How does a small protein hold on to a surface that mixes water-shunning side chains with charged ones? Nonpolar groups need a close-fitting cover, while charges need water or a partner. Our target, a phosphodiesterase from an unclassified Curtobacterium, poses this problem across its helices and loops.

Target sequence: MHTEDASRVPFAAAAGALAAAGIAAVRAARRGRPVHPHGVALRGRIDWYRRAEPSGIGWIDDGAADGQVVEARLSRGIGLPAVLPDIWGLAVRATTPGGPADLLLAATGLGLPDRWMLRPARTPDGLRFTSLVPYRGALGPVLVAARALPGPTLPSDPSASAAVLDEGSWVLELLHAEPLGVWHPFARLVLARDAGTTDTDTGTRFDPMLRPLPGSGTYRWTRALREPSYAVAREGLAGSASVPLGTTRPLPR

Starting minibinder, 89 residues: LLSVQQVFDALMNRANEIADAPDDDADSEKEAAGYALMAMSLGGMYTPKDSPVSDETYDILLDLFWDFLGGDKKAYRDARRFLEAVKAS

In silico complex, binder last:
Amino acid sequence: MHTEDASRVPFAAAAGALAAAGIAAVRAARRGRPVHPHGVALRGRIDWYRRAEPSGIGWIDDGAADGQVVEARLSRGIGLPAVLPDIWGLAVRATTPGGPADLLLAATGLGLPDRWMLRPARTPDGLRFTSLVPYRGALGPVLVAARALPGPTLPSDPSASAAVLDEGSWVLELLHAEPLGVWHPFARLVLARDAGTTDTDTGTRFDPMLRPLPGSGTYRWTRALREPSYAVAREGLAGSASVPLGTTRPLPR
Amino acid sequence: LLSVQQVFDALMNRANEIADAPDDDADSEKEAAGYALMAMSLGGMYTPKDSPVSDETYDILLDLFWDFLGGDKKAYRDARRFLEAVKAS
């Protein structure tokens, strides 16, 4: 049980702080692609299911009858060596009639609370990715996720994924949810190696604030989550769900 | 006691009120993000969404808000008053 040292943080407080740390850390990673070199460029498409629970976002709900072409990047977010766990990221740019639309996802869980908690992993196998912050939809806030379906085993080095994905596709299911709700599948995301480039990676910058999903908005408060907090970013880099020890709260009361 | 969903909605509505105000700026957007962060953290503490929110939880959310805003005393007092009003409703 908790002991009384300088911090009197109860178990419920620790859980809340961990959720917040996870959100802010991934927000920092999403704000700008880190200068680390470790990603793999992908191409593919999104194929919408014919029937899905409505989200209130046109791009999700109405889709495109023939699907949409995408470019994507699978990456290690912090840039730790391949033998160590890292926070995986999946960035997607869909080609829509109104122009490109960007989706940035980070490796998390899908449940409550862990849809907002980063999950370090050595390899991308079996990972689930979420937007962490909601999009503004006509029915209220909407989270987006991608869940890897059974397929090739992807290695811990993203550059090595290029060779695996020359031989086959990496297929994910796209889902949406209300922040406290269940996930509703809406599309398949089919990704393969981007054979149109000689490099295994891409310099493309994905920005969902600049290139939002059609028929969605953004919440203005998400702009402030782009600003890294020193304490929250440090907690997110610590990885698994741990309570920060360095931030004493001398004034709250 | 209020449910997780009710407190979540109150916090998100407050975030939107502050951020969508005509004279918002970077400081008001960060304050608004603090309320949204409390809402999302609350959603991570309980299952199901009809769970009653304990008094201790409000203190946890305020501690998170304090840390996120870097110890902004005015914003903290405003959030504390707001949550006291929510709890009393």
């Amino acid at each position: 049980m908790h002991t009384e040292d300088a911090s009197r943080v109860p178990f419920a407080a620790a859980a809340g702080a961990l959720a917040a740390a996870g959100i802010a850390a991934v927000r920092a990673a999403r704000r700008g692609r880190p200068v680390h070199p470790h990603g793999v460029a992908l191409r593919g498409r999104i194929d919408w299911y014919r029937r899905a629970e409505p989200s209130g976002i046109g791009w999700i709900d109405d889709g495109a009858a023939d699907g949409q072409v995408v470019e994507a990047r699978l990456s290690r977010g912090i840039g730790l060596p391949a033998v160590l766990p890292d926070i995986w990221g999946l960035a997607v740019r869909a080609t829509t009639p109104g122009g490109p639309a960007d989706l940035l996802l980070a490796a998390t869980g899908l449940g409550l609370p862990d849809r907002w908690m980063l999950r370090p992993a050595r390899t991308p196998d079996g990972l689930r990715f979420t937007s962490l912050v909601p999009y503004r939809g006509a029915l209220g806030p909407v989270l987006v996720a991608a869940r890897a379906l059974p397929g090739p085993t992807l290695p811990s080095d993203p550059s090595a994924s290029a060779a695996v994905l020359d031989e086959g596709s990496w297929v994910l299911e796209l889902l949406h949810a209300e922040p406290l709700g269940v996930w509703h599948p809406f599309a398949r995301l089919v990704l393969a190696r981007d054979a149109g480039t000689t490099d295994t990676d891409t310099g493309t910058r994905f920005d969902p604030m600049l290139r939002p999903l059609p028929g969605s908005g953004t919440y203005r408060w998400t702009r402030a989550l782009r600003e890294p907090s020193y304490a929250v970013a440090r907690e997110g880099l610590a990885g698994s769900a741990s309570v920060p020890l360095g931030t004493t709260r001398p004034l709250p009361r | 006691l209020l449910s997780v969903q009710q407190v979540f909605d109150a916090l998100m509505n407050r975030a939107n009120e502050i951020a969508d105000a005509p004279d918002d700026d970077a400081d008001s957007e960060k304050e608004a993000a603090g309320y949204a962060l409390m809402a999302m953290s609350l959603g991570g503490m309980y299952t199901p969404k009809d769970s009653p929110v304990s008094d201790e939880t409000y203190d946890i959310l305020l501690d998170l808000f304090w840390d996120f805003l870097g110890g902004d005393k005015k914003a903290y007092r405003d959030a504390r008053r707001f949550l006291e009003a929510v709890k009393a409703s």

Nothing here is measured: every structure and outcome is a computed prediction. Each mutant makes one replacement in the current lead, initially the starting binder.

## A19G

Problem: Is A19G, in the binder's first helix, predicted to bind worse?

Solution: No, about equally, so alanine stays. It rests against target R220 and W221, with a backbone hydrogen bond to R220, which glycine only grazes. The binder shifts, its E29 losing a salt bridge to R220 while its A32 reaches W221, perhaps in compensation.

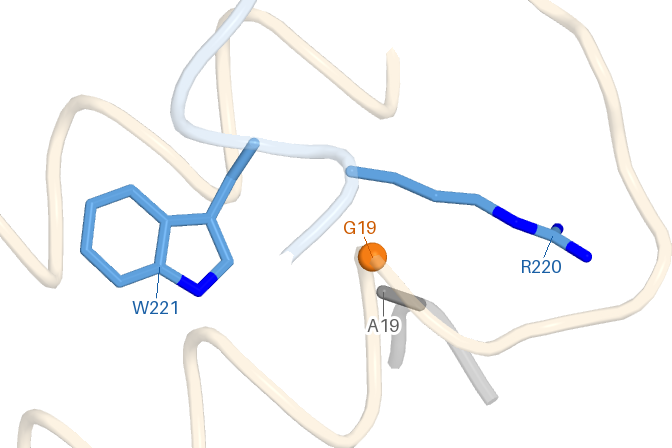
A19G near target R220 and W221, with the old side chain gray, the new orange and target residues blue. Here and below, any dashes link polar atoms that lie close in one sampled model; only those that persist from model to model count as bonds in the text.

## M12F

Problem: Is predicted binding lower or higher after M12F, in the same helix?

Solution: Higher, and this becomes the current lead. Methionine touches only target W221, whereas phenylalanine also meets P134, P141 and Y219. A flat ring plausibly suits these prolines and aromatics, although binder E29 loses its salt bridge to target R220.

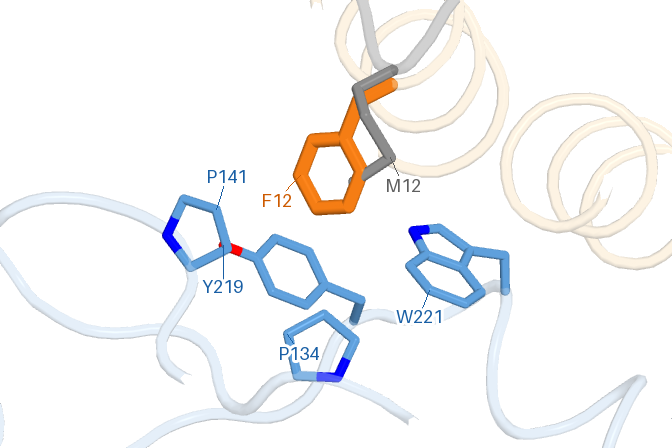
M12F among target P134, P141, Y219 and W221.

## A19W

Problem: Would we expect A19W to raise or lower binding relative to the current lead?

Solution: Lower it, sharply. Alanine sits against target R220 and W221, but with tryptophan the binder cannot be placed reliably. Since glycine is tolerated, space is probably the limit. We keep alanine.

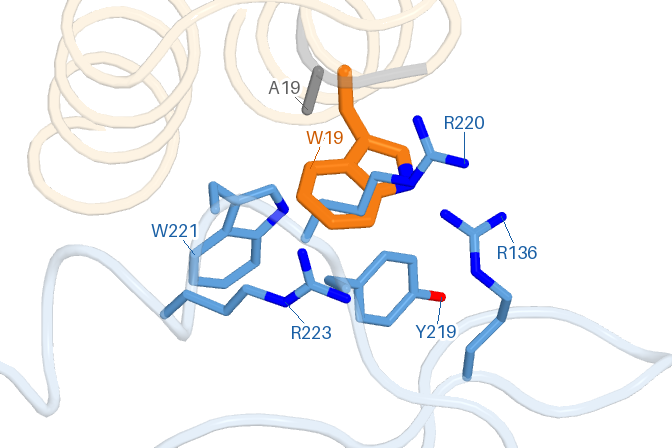
A19W laid onto the earlier pose, near target R136, Y219, R220, W221 and R223.

## A36N

Problem: Is A36N, in the second helix, worth synthesizing for tighter binding?

Solution: No, it is predicted to bind worse. Both residues touch target W221, but the binder shifts, parting its F12 from W221 and its A33 from target L225. A larger, polar amide seems to fit poorly here, and alanine stays.

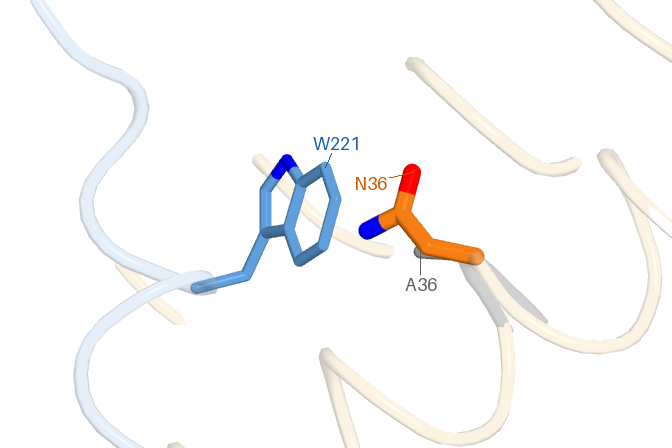
A36N beside target W221, with the old binder laid onto the new pose.

## M45I

Problem: Can we regard M45I, also in the second helix, as beneficial?

Solution: No, its modelled effect is negligible. Methionine lies against target F11, and isoleucine against target A12 instead. Trading one nonpolar contact for another may simply break even, and methionine remains.

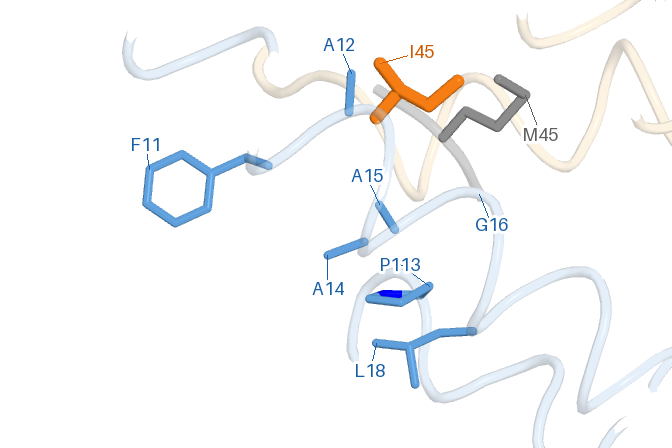
M45I with nearby target residues, including F11, A12 and P113.

## A32G

Problem: Does the second-helix mutant A32G bind more tightly or more loosely than the current lead?

Solution: More tightly, by prediction, so we carry it forward. Either residue only brushes target W221, so the contacts do not explain the gain. Removing a methyl group might let the helix settle differently.

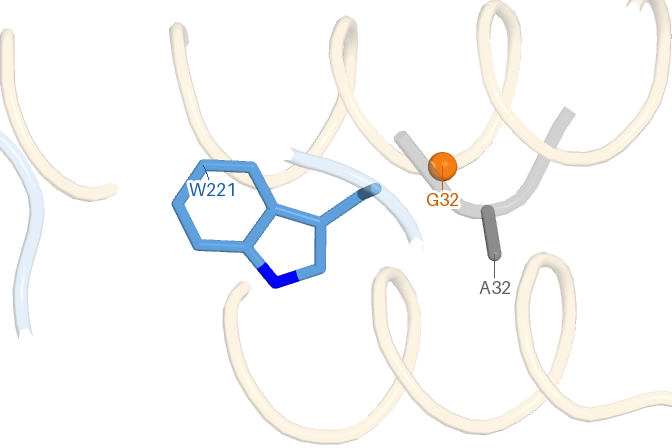
A32G beside target W221.

## F12L

Problem: Is F12L going to bind the target worse?

Solution: Yes, predicted binding falls, and phenylalanine stays. Leucine keeps target P141 and W221 but misses P134 and Y219, while binder K30 leaves target A224. Its branched shape may cover this patch less well than a ring.

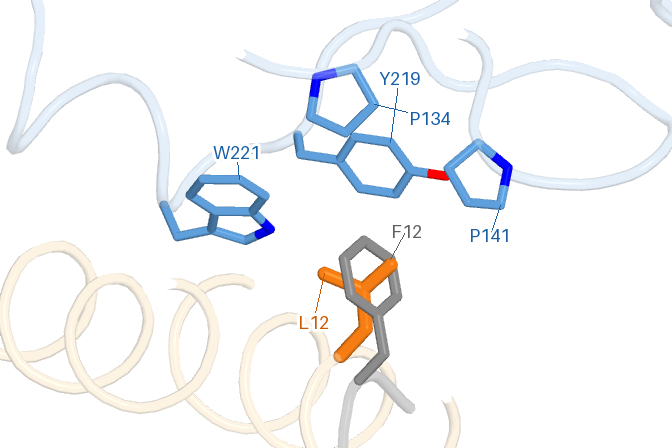
F12L among target P134, P141, Y219 and W221.

## A15V

Problem: After A15V, in the first helix, is computed binding lower or higher?

Solution: Far lower. Alanine nestles against target W221, and the valine mutant finds no dependable binding arrangement. Branching so near the backbone probably crowds the target's ring. Alanine is retained.

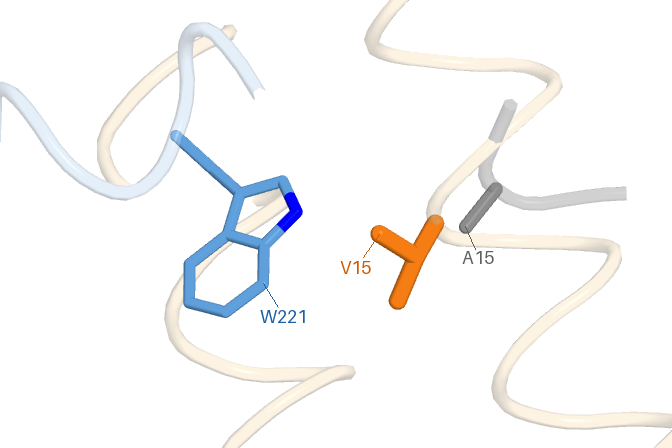
A15V beside target W221.

## F8I

Problem: Should F8I, earlier in that helix, raise or lower binding?

Solution: It is expected to lower it greatly, so we keep phenylalanine. The ring covers target P179 and L180, whereas isoleucine yields no trustworthy complex. Both side chains are hydrophobic, suggesting that reach and shape matter.

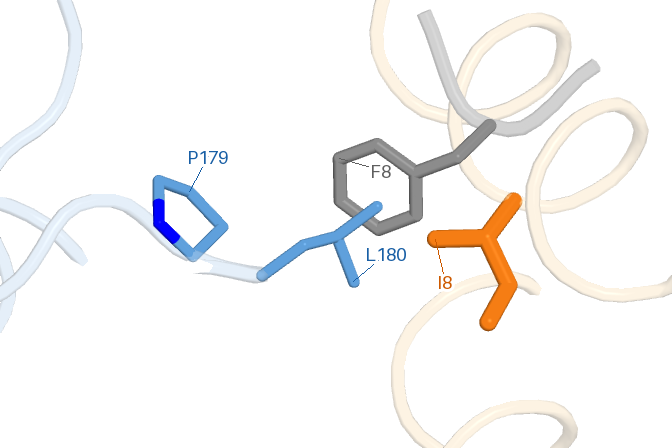
F8I near target P179 and L180.

## T47M

Problem: If we want tighter binding, is the loop mutant T47M worth making?

Solution: Probably not, as predicted binding looks unchanged. Threonine skims target L112, and methionine has no lasting partner. Binder Y46 gains contact with target F11 and P113 without evident net benefit. Threonine stays.

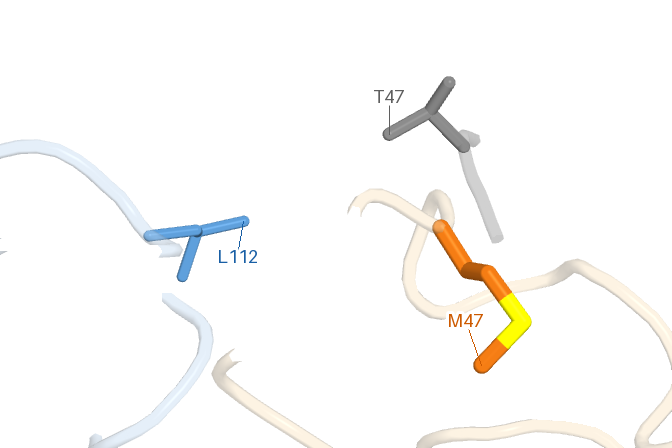
T47M near target L112.

## M40K

Problem: Does M40K, in the second helix, help engage the target?

Solution: No, it is predicted to be detrimental. Methionine spans target W116 and W221, but lysine keeps only W116. Binder A19 and E29 also slip off target R220 and R223, respectively. Burying a charge here is probably costly, and methionine remains.

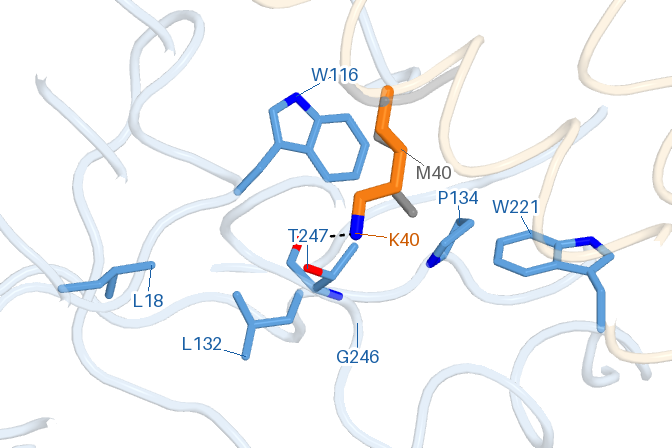
M40K amid target residues including W116, L132, P134 and W221.

## L42T

Problem: Does L42T, further along that helix, tighten or loosen predicted binding?

Solution: It loosens it greatly, leaving no credible placement, so leucine stays. Leucine has no persistent target contact to explain this. Threonine, polar and less suited to helices, might disturb the binder's own fold.

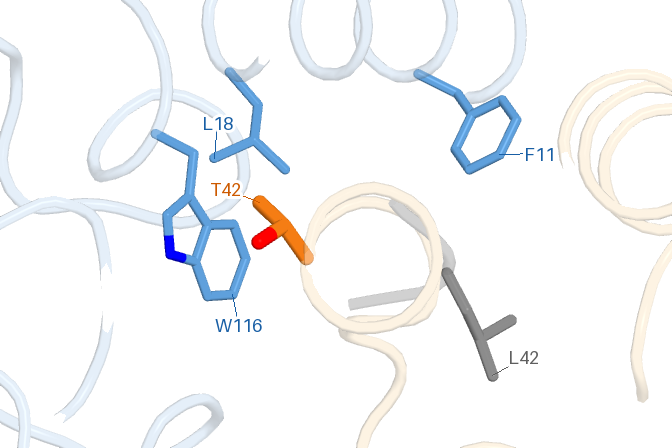
L42T laid onto the earlier pose, near target F11, L18 and W116.

## P48S

Problem: Will the loop mutant P48S bind worse?

Solution: No, it is predicted to bind far better and becomes the current lead. Proline makes no sustained contact, and serine only grazes target L112. As the binder shifts, however, its A33 gains target A224 and its L37 gains target A20 and I23, though its E29 leaves target R223. A freer loop may let the second helix seat better.

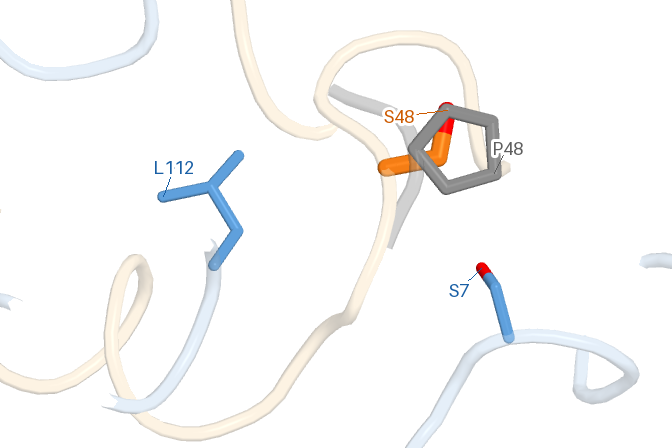
P48S near target S7 and L112, with the old binder laid onto the new pose.

## F12M

Problem: Is modelled binding lower or higher if F12M now restores methionine?

Solution: Neither; it is essentially the same, and phenylalanine stays. Methionine keeps target P141 and W221 and loses P134 and Y219, just as leucine does, so contacts cannot explain their different outcomes. Its flexibility, or the intervening replacements, may help: the ring's advantage seems to depend on context.

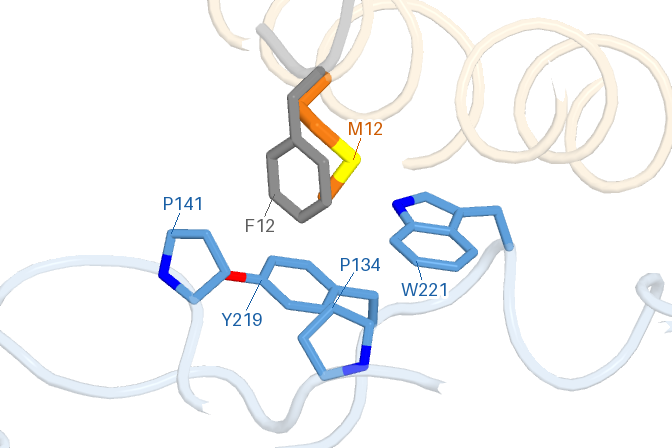
F12M among target P134, P141, Y219 and W221.

## W66Y

Problem: Would W66Y, in the third helix, be expected to raise or lower binding?

Solution: Neither, most likely. Tryptophan leans on target P250, while tyrosine finds no regular partner, suggesting that this contact contributes little. The current lead stands.

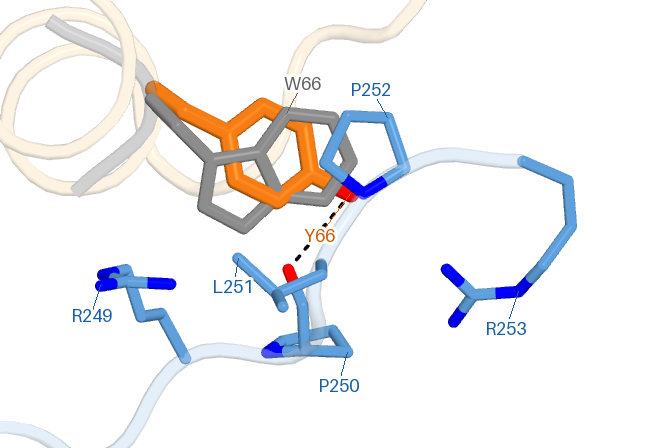
W66Y near target R249 through R253.

## D24F

Problem: Is D24F, in the binder's first loop, worth making for a tighter hold?

Solution: Probably not; computed binding is about the same. Aspartate forms a salt bridge with target R220, and phenylalanine lies against that arginine instead. Ring contact may offset the lost charge pair. We keep aspartate.

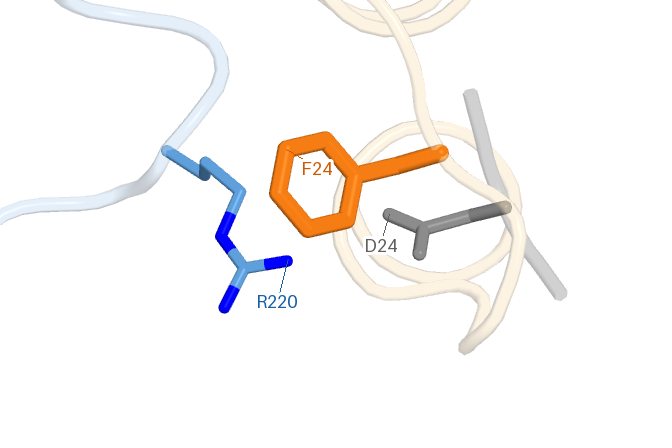
D24F beside target R220.

## What this target wants

The best design overall is M12F/A32G/P48S, predicted to bind far better than the start.

Final sequence: LLSVQQVFDALFNRANEIADAPDDDADSEKEGAGYALMAMSLGGMYTSKDSPVSDETYDILLDLFWDFLGGDKKAYRDARRFLEAVKAS

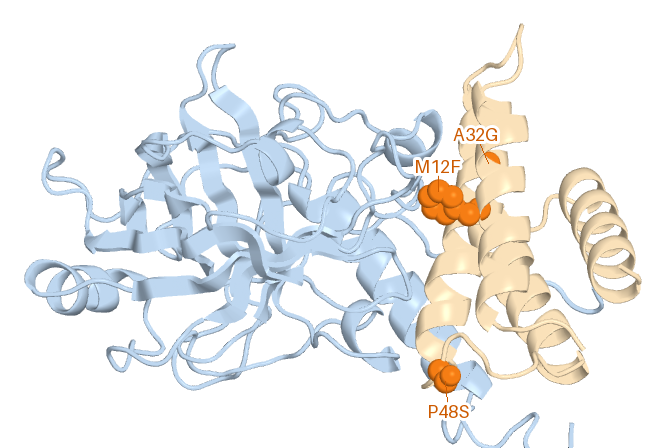
The whole final complex, with the target pale blue, the binder pale orange and the M12F/A32G/P48S replacements as orange spheres.

The predictions favor a close nonpolar fit around target W221. On the binder, that means alanine at 15 and 36, alanine or glycine at 19, glycine at 32 and methionine at 40. Position 12 favors phenylalanine over leucine, though methionine matches it in the final background.

Further out, they favor binder F8 against target P179 and L180, leucine at 42, and serine at 48, which accompanies added contacts along the second helix. Binder positions 24, 45, 47 and 66 tolerate the replacements tried. The predictions discourage bulk at 15 or 19, an amide at 36, a positive charge at 40, isoleucine at 8 and threonine at 42.